Researcher: The target is a cupin domain-containing protein from Zoogloea.

Target sequence: MRRLILQATLIALATAGHAQAGDVAEPSPVMEAPLATLAEEPFAGPVPILPDAFKWTAPPDMPTLEAAWILGSEKDAGPYVLRIRLAEGGRVGVHTHPEDRVTSVLSGTLYVGFGTVFDETRVHAVPAGAVYLAPADQPHYVWAKDGDVEYQENGFGPTGTHFNPR

Starting minibinder: SEADRYFRRELRRLKRRARRAKAEGDAEGLREIRRAALLLMVEFFLNGALTREHYQLMRDFHLEISR

Here is the predicted structure of the unmutated complex.
Amino acid sequence: MRRLILQATLIALATAGHAQAGDVAEPSPVMEAPLATLAEEPFAGPVPILPDAFKWTAPPDMPTLEAAWILGSEKDAGPYVLRIRLAEGGRVGVHTHPEDRVTSVLSGTLYVGFGTVFDETRVHAVPAGAVYLAPADQPHYVWAKDGDVEYQENGFGPTGTHFNPR
Amino acid sequence: SEADRYFRRELRRLKRRARRAKAEGDAEGLREIRRAALLLMVEFFLNGALTREHYQLMRDFHLEISR
Repeated sequence: MRRLILQATLIALATAGHAQAGDVAEPSPVMEAPLATLAEEPFAGPVPILPDAFKWTAPPDMPTLEAAWILGSEKDAGPYVLRIRLAEGGRVGVHTHPEDRVTSVLSGTLYVGFGTVFDETRVHAVPAGAVYLAPADQPHYVWAKDGDVEYQENGFGPTGTHFNPR
Repeated sequence: SEADRYFRRELRRLKRRARRAKAEGDAEGLREIRRAALLLMVEFFLNGALTREHYQLMRDFHLEISR
């Protein structure tokens, strides 16, 4: 388990284009295998889900937030891929999820705090390229303090958002 | 493909570990295995390597360990 957590950290750094080819002690297969050429046929191979296919929605009570379910859904059991845009100044108040979530910041900086009270002075900056795990049922909050941020969340559904946990 | 073979091999390892953890009533072990599966999926997605078949295999795994 600890090794897999370290591997995920290294993969996040590699997705930022950081690793030198000669310094990788054991190459990741995703760096060794070109995606398109690994499909056995051009007609039967993997079909990417391109950004123009994302179906962005905005919850009416959260005007600074847009979300797109790329794979899976809130209510379905199984893995999901959720993309979120949070406009500058936008916040998501203290909440929990029933499952562990991995968050990957793709652009901008997400400010994250843990606890039952939104405290602007206790947030931590999570820049583009950073990946972290938010444990199940742990209260947390996020803030686009310094500009727009886009991030991705992954977990195993079903999921939900429980605001103002005790 | 090398990526596909790696994904399937790692998932098979996770399945074996999960079956043992369930047989032993090891709830902490199952949580760790779910986290490892999640990280495998994230790795492949962020590197553009995750296929719809990988997604389905992972969904089947999750359903199996949740029964």

Modeller: Every structure and every effect on binding here is a computational prediction, not a measurement.

Researcher: Is the binder predicted to be worse after A37→G and R52→A?

Modeller: No, it is predicted to bind about the same, so the baseline stays. In binder helix 2, G37 only grazes target F156, where alanine packed. In helix 3, R52 brushed target I49 and L71, while A52 brushes target F43. The pose shifts and binder H62 leaves target G78, apparently at little cost.

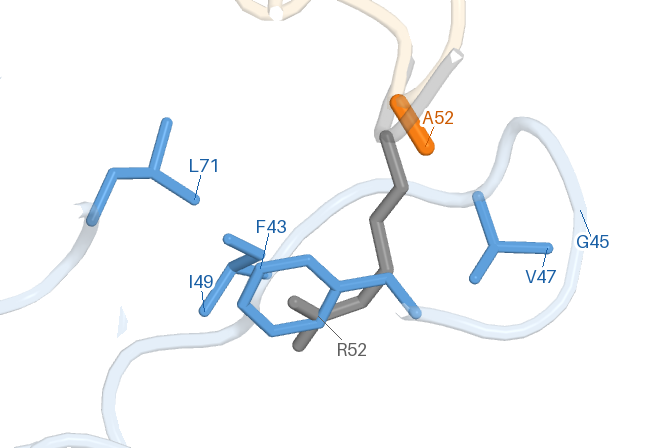
R52→A near target F43, I49 and L71, with the old side chain gray, the new one orange and target residues blue. Throughout, dashed lines are the polar contacts of just the one model drawn; the discussion ignores those that don't recur across predictions.

Researcher: Do A3→G and E43→T help, hurt or make no difference?

Modeller: They are predicted to be neutral, and neither is kept. These positions, in binder helices 1 and 2, make no steady target contact before or after, which may explain it.

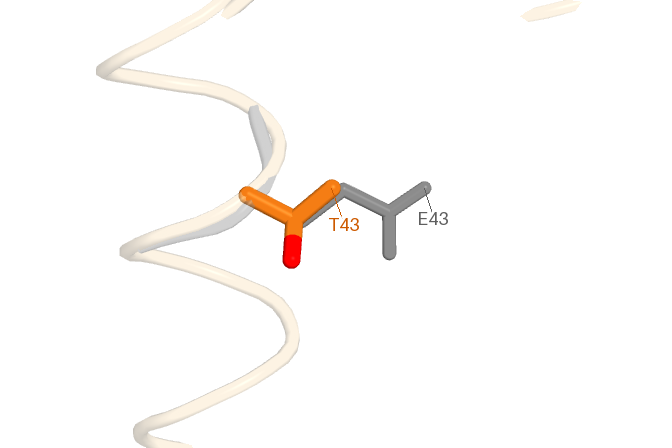
E43→T, with no target residue close enough to draw.

Researcher: Rate Y55→K with M58→Y as positive, negative or null for affinity.

Modeller: Strongly negative, most likely, so both are dropped. In helix 3, Y55 packed against target L71 and P79 and hydrogen-bonded to the P79 backbone, while M58 lay against target P79 and F156. The variant has no reliable pose. A charge on this nonpolar patch or crowding by the new ring could be responsible.

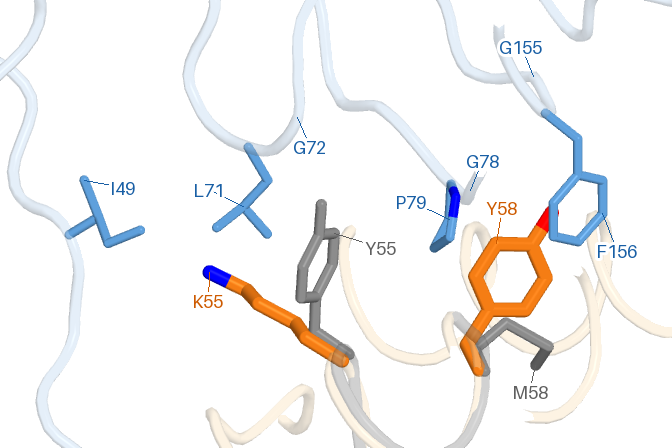
Y55→K and M58→Y near target L71, P79 and F156.

Researcher: Does T51→I improve affinity?

Modeller: Yes, predicted affinity improves, making this the baseline. Both side chains rest on target P46 from the loop between binder helices 2 and 3. Isoleucine may suit the nonpolar proline ring, but the pose also shifts, so the cause is uncertain.

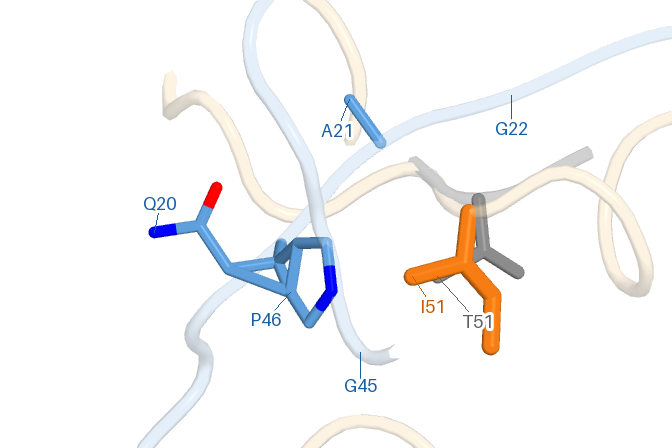
T51→I near target G45 and P46.

Researcher: Is binding worse after V42→I and E53→K?

Modeller: Yes, it is predicted to be worse, and I51 remains the only change kept. V42 in helix 2 packed against target N154, and E53 in helix 3 skimmed target P42. No dependable pose emerges, leaving both the added bulk and the charge reversal as suspects.

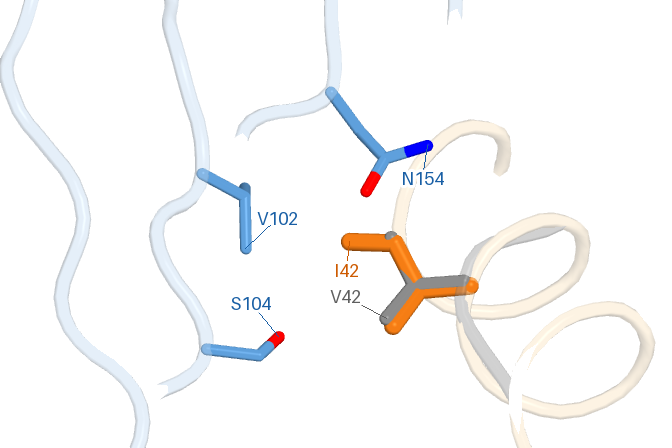
V42→I near target V102, S104 and N154.

Researcher: Rate I51→T with Y55→F: helps, hurts or neutral?

Modeller: The pair is predicted to help and becomes the baseline. The restored T51 touches target G45 as well as P46. F55 gives up tyrosine's backbone hydrogen bond but keeps target L71 and P79 and adds Y80. Only F55 now differs from the start, so it earns the credit for the gain over that design. This patch seems to prefer a ring without the hydroxyl.

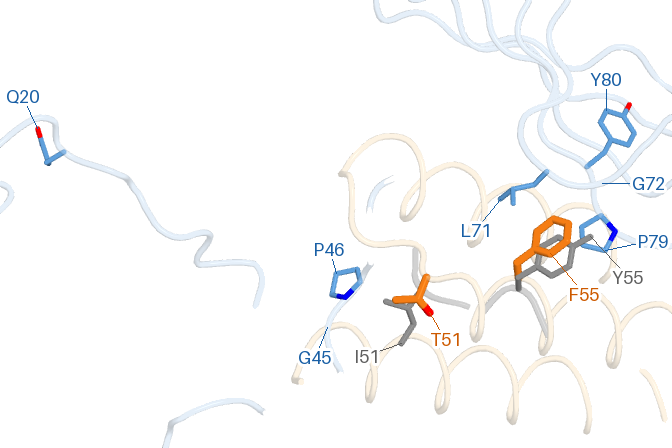
Y55→F and I51→T near target P46, L71, P79 and Y80.

Researcher: Is M41→F positive, negative or null?

Modeller: Positive, most likely, and it joins the baseline. From helix 2, methionine touched target P79 and N154, whereas phenylalanine packs on P79 and V81. A rigid nonpolar ring plausibly fits those hydrophobic partners better. The binder also shifts, and its H62 gains a hydrogen bond to the backbone of target G157.

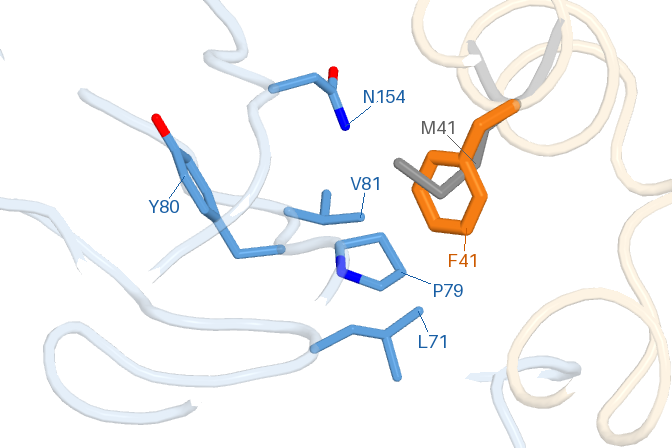
M41→F near target P79, V81 and N154.

Researcher: Does affinity improve with E43→L and F55→W?

Modeller: No, predicted affinity drops sharply, so neither stays. E43 grazed target T9, while L43 finds no steady partner. W55 packs on target P79 and hydrogen-bonds to its backbone but loses L71, and binder L39 leaves target V102. This pair alone cannot show which replacement is at fault.

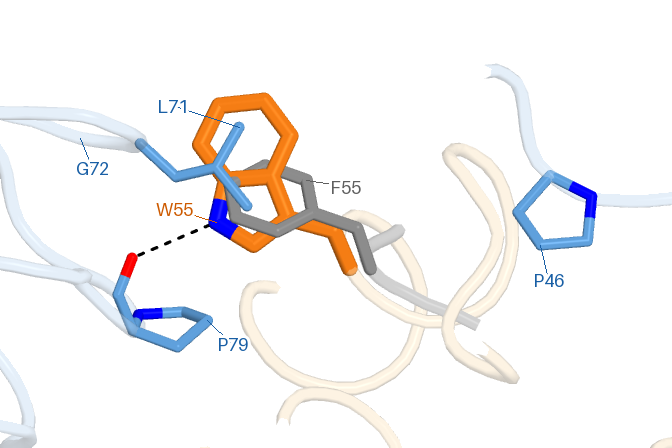
F55→W near target L71 and P79.

Researcher: Is the binder worse with F41→H and H62→F?

Modeller: Yes, it is predicted to be far worse, with no trustworthy pose, and the baseline stands. F41 covered target P79 and V81. H62, in helix 3, packed against target A77, G78 and F156 and bonded to the G157 backbone. The pair puts a polar ring on a greasy patch and removes a hydrogen-bonding group, and either could matter.

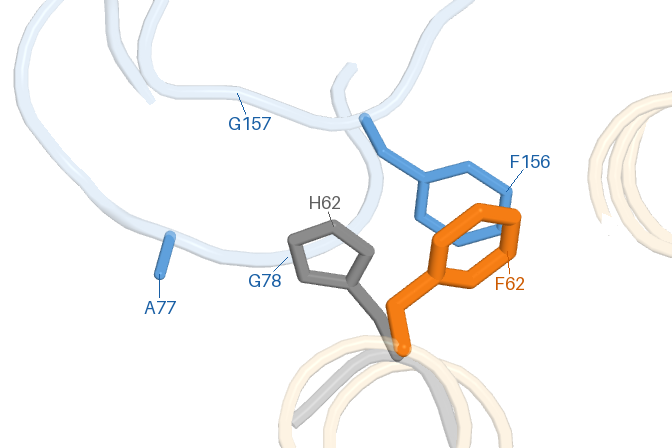
H62→F near target A77, G78, F156 and G157.

Researcher: Does H62→F alone help, hurt or do neither?

Modeller: It hurts badly in the prediction, so histidine stays. Phenylalanine keeps target G78 and F156 but loses A77 and the hydrogen bond to G157. Binder A37 also takes over from R34 against target F156. I infer that this site needs a ring that can bond to backbone as well as pack.

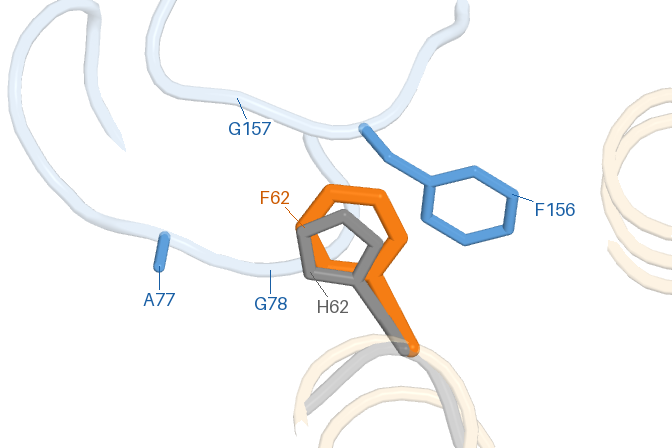
H62→F beside target G78, F156 and G157.

Researcher: Rate E43→L alone as positive, negative or null.

Modeller: Strongly negative, most likely, and it is discarded. The pose shifts, with leucine packing on target A12 where glutamate only brushed T9. Those contacts don't explain the loss, especially as threonine was tolerated earlier. Leucine could account for the drop in the pair with W55, so tryptophan's own effect remains unknown.

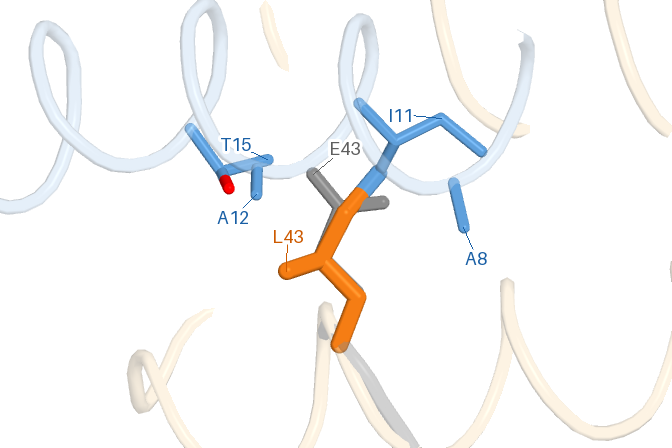
E43→L near target A8, I11 and A12.

Researcher: Do V42→Y and L50→I improve affinity?

Modeller: No, predicted affinity falls steeply, and both are dropped. V42 sat against target N154, while L50 in the binder loop lightly touched target P46 and L71. The variant has no convincing pose. Both larger side chains at 42 have accompanied losses, suggesting tight space, though neither came alone.

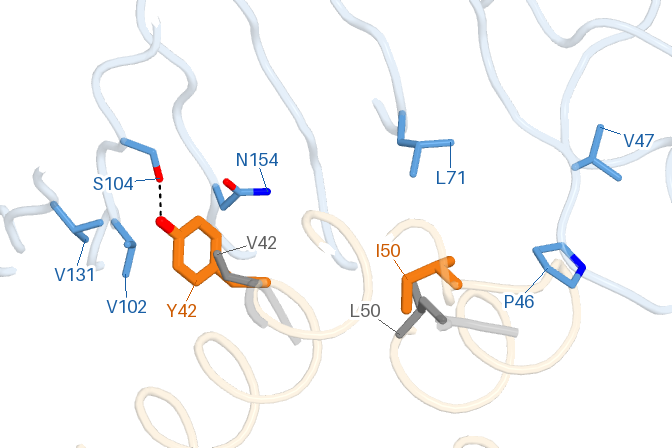
V42→Y and L50→I near target P46, L71, V102 and N154.

Researcher: Is binding worse after L38→S?

Modeller: Yes, it is predicted to be much worse, so leucine stays. From helix 2, L38 nestles against the target's strands at V102, N154, G155 and F156. Small, polar serine probably leaves that space unfilled, and no reliable pose remains.

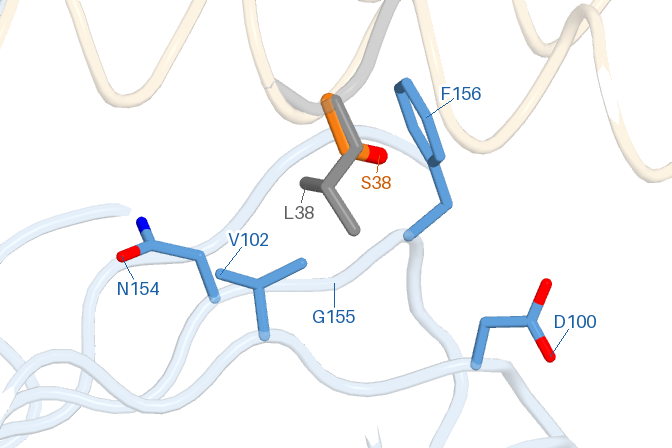
L38→S near target V102, N154, G155 and F156.

Researcher: Rate F41→H alone: helps, hurts or neutral?

Modeller: It is predicted to hurt severely and is not kept. Phenylalanine packed on target P79 and V81, while histidine yields no settled pose. Since methionine also supported a pose, nonpolar character seems to matter more than simply having a ring. Each half of the earlier pair with H62→F is therefore damaging by itself.

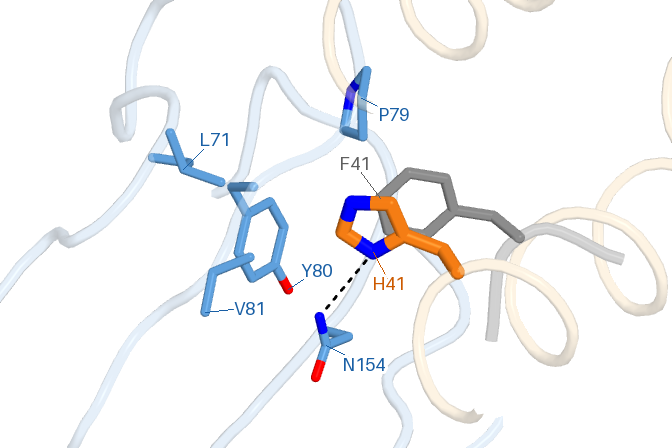
F41→H near target P79 and V81.

Researcher: Are L46→N and L63→I positive, negative or null together?

Modeller: Positive, most likely, and both enter the baseline. In helix 2, L46 only skimmed target S104, L106 and Q152, whereas asparagine's amide hydrogen-bonds to S104 and Q152. Position 63, in helix 3, grazes target A77 either way. As the pose shifts, binder A37 meets target F156, binder R59 leaves target P79, and H62 moves its backbone bond from target G157 to G78. Matching polar partners is a plausible explanation, but N46 is not isolated.

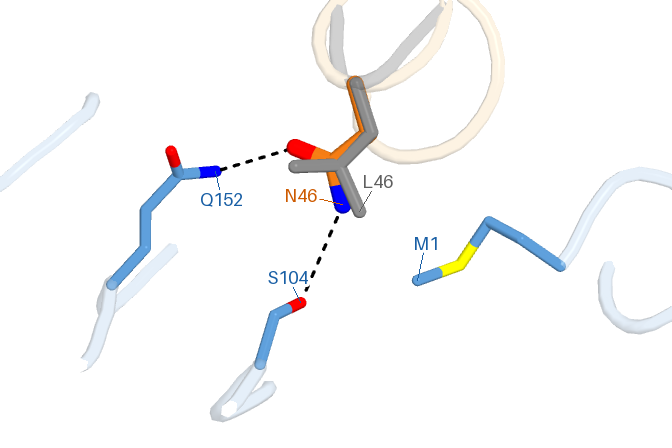
L46→N near target S104 and Q152.

Researcher: Does affinity improve with A37→L and M58→L?

Modeller: No, predicted affinity is steady, so the baseline holds. Both positions still pack on target F156, but 58 loses P79. Binder L38 gains target D100 and R101, and binder F41 gains target Y80. Meanwhile binder R34 and L39 lose packing, and H62 loses its backbone bond. The gains and losses may cancel.

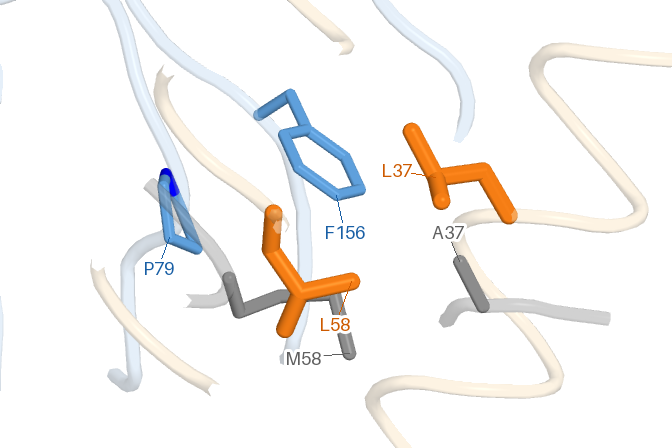
M58→L and A37→L near target P79 and F156.

Researcher: Is the binder worse after R59→N?

Modeller: Yes, it is predicted to bind worse, so arginine stays. In helix 3, R59 lay against target G78, while the shorter asparagine touches P79 in a shifted pose. Lost reach or charge may matter, but the contacts don't settle it.

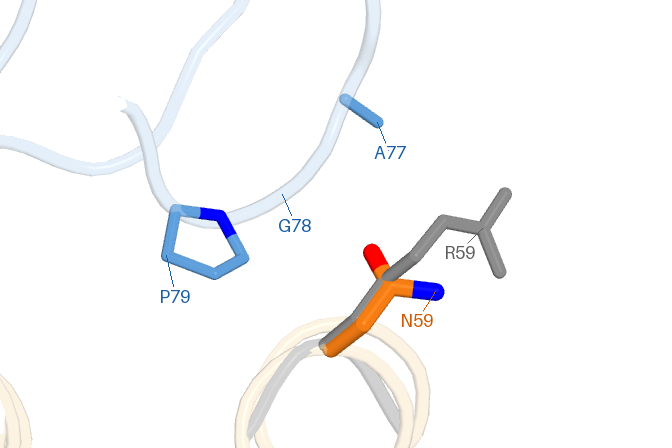
R59→N near target A77, G78 and P79.

Researcher: Which design is best overall, and what does this target want?

Modeller: The best carries M41→F, L46→N, Y55→F and L63→I. It is predicted to bind far better than the start, with a confidently modelled interface.

Final sequence: SEADRYFRRELRRLKRRARRAKAEGDAEGLREIRRAALLLFVEFFNNGALTREHFQLMRDFHIEISR

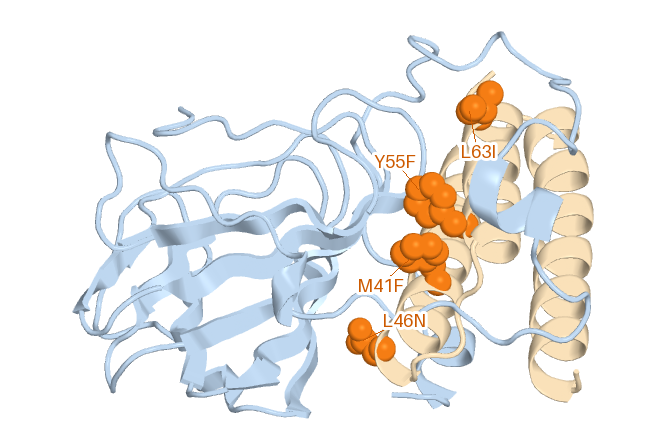
The final complex, with the target pale blue, the binder pale orange and side chains that differ from the start as orange spheres.

Modeller: The predictions favor a nonpolar core on binder helices 2 and 3: leucine at 38 against target V102 and F156, and phenylalanines at 41 and 55 over target L71, P79 and V81. Binder F45 adds packing and binder R35 forms a salt bridge with target D100, though neither was varied.

Around that core, they favor polar groups with partners: histidine at 62 against the target backbone and, less certainly, asparagine at 46 facing target S104 and Q152. Arginine is preferred to asparagine at 59, while 37 appears tolerant.

They argue against serine at 38, histidine at 41, leucine at 43 and phenylalanine at 62. Extra bulk at 42, and lysine at 55 with tyrosine at 58, also look unfavorable, on evidence from paired replacements only.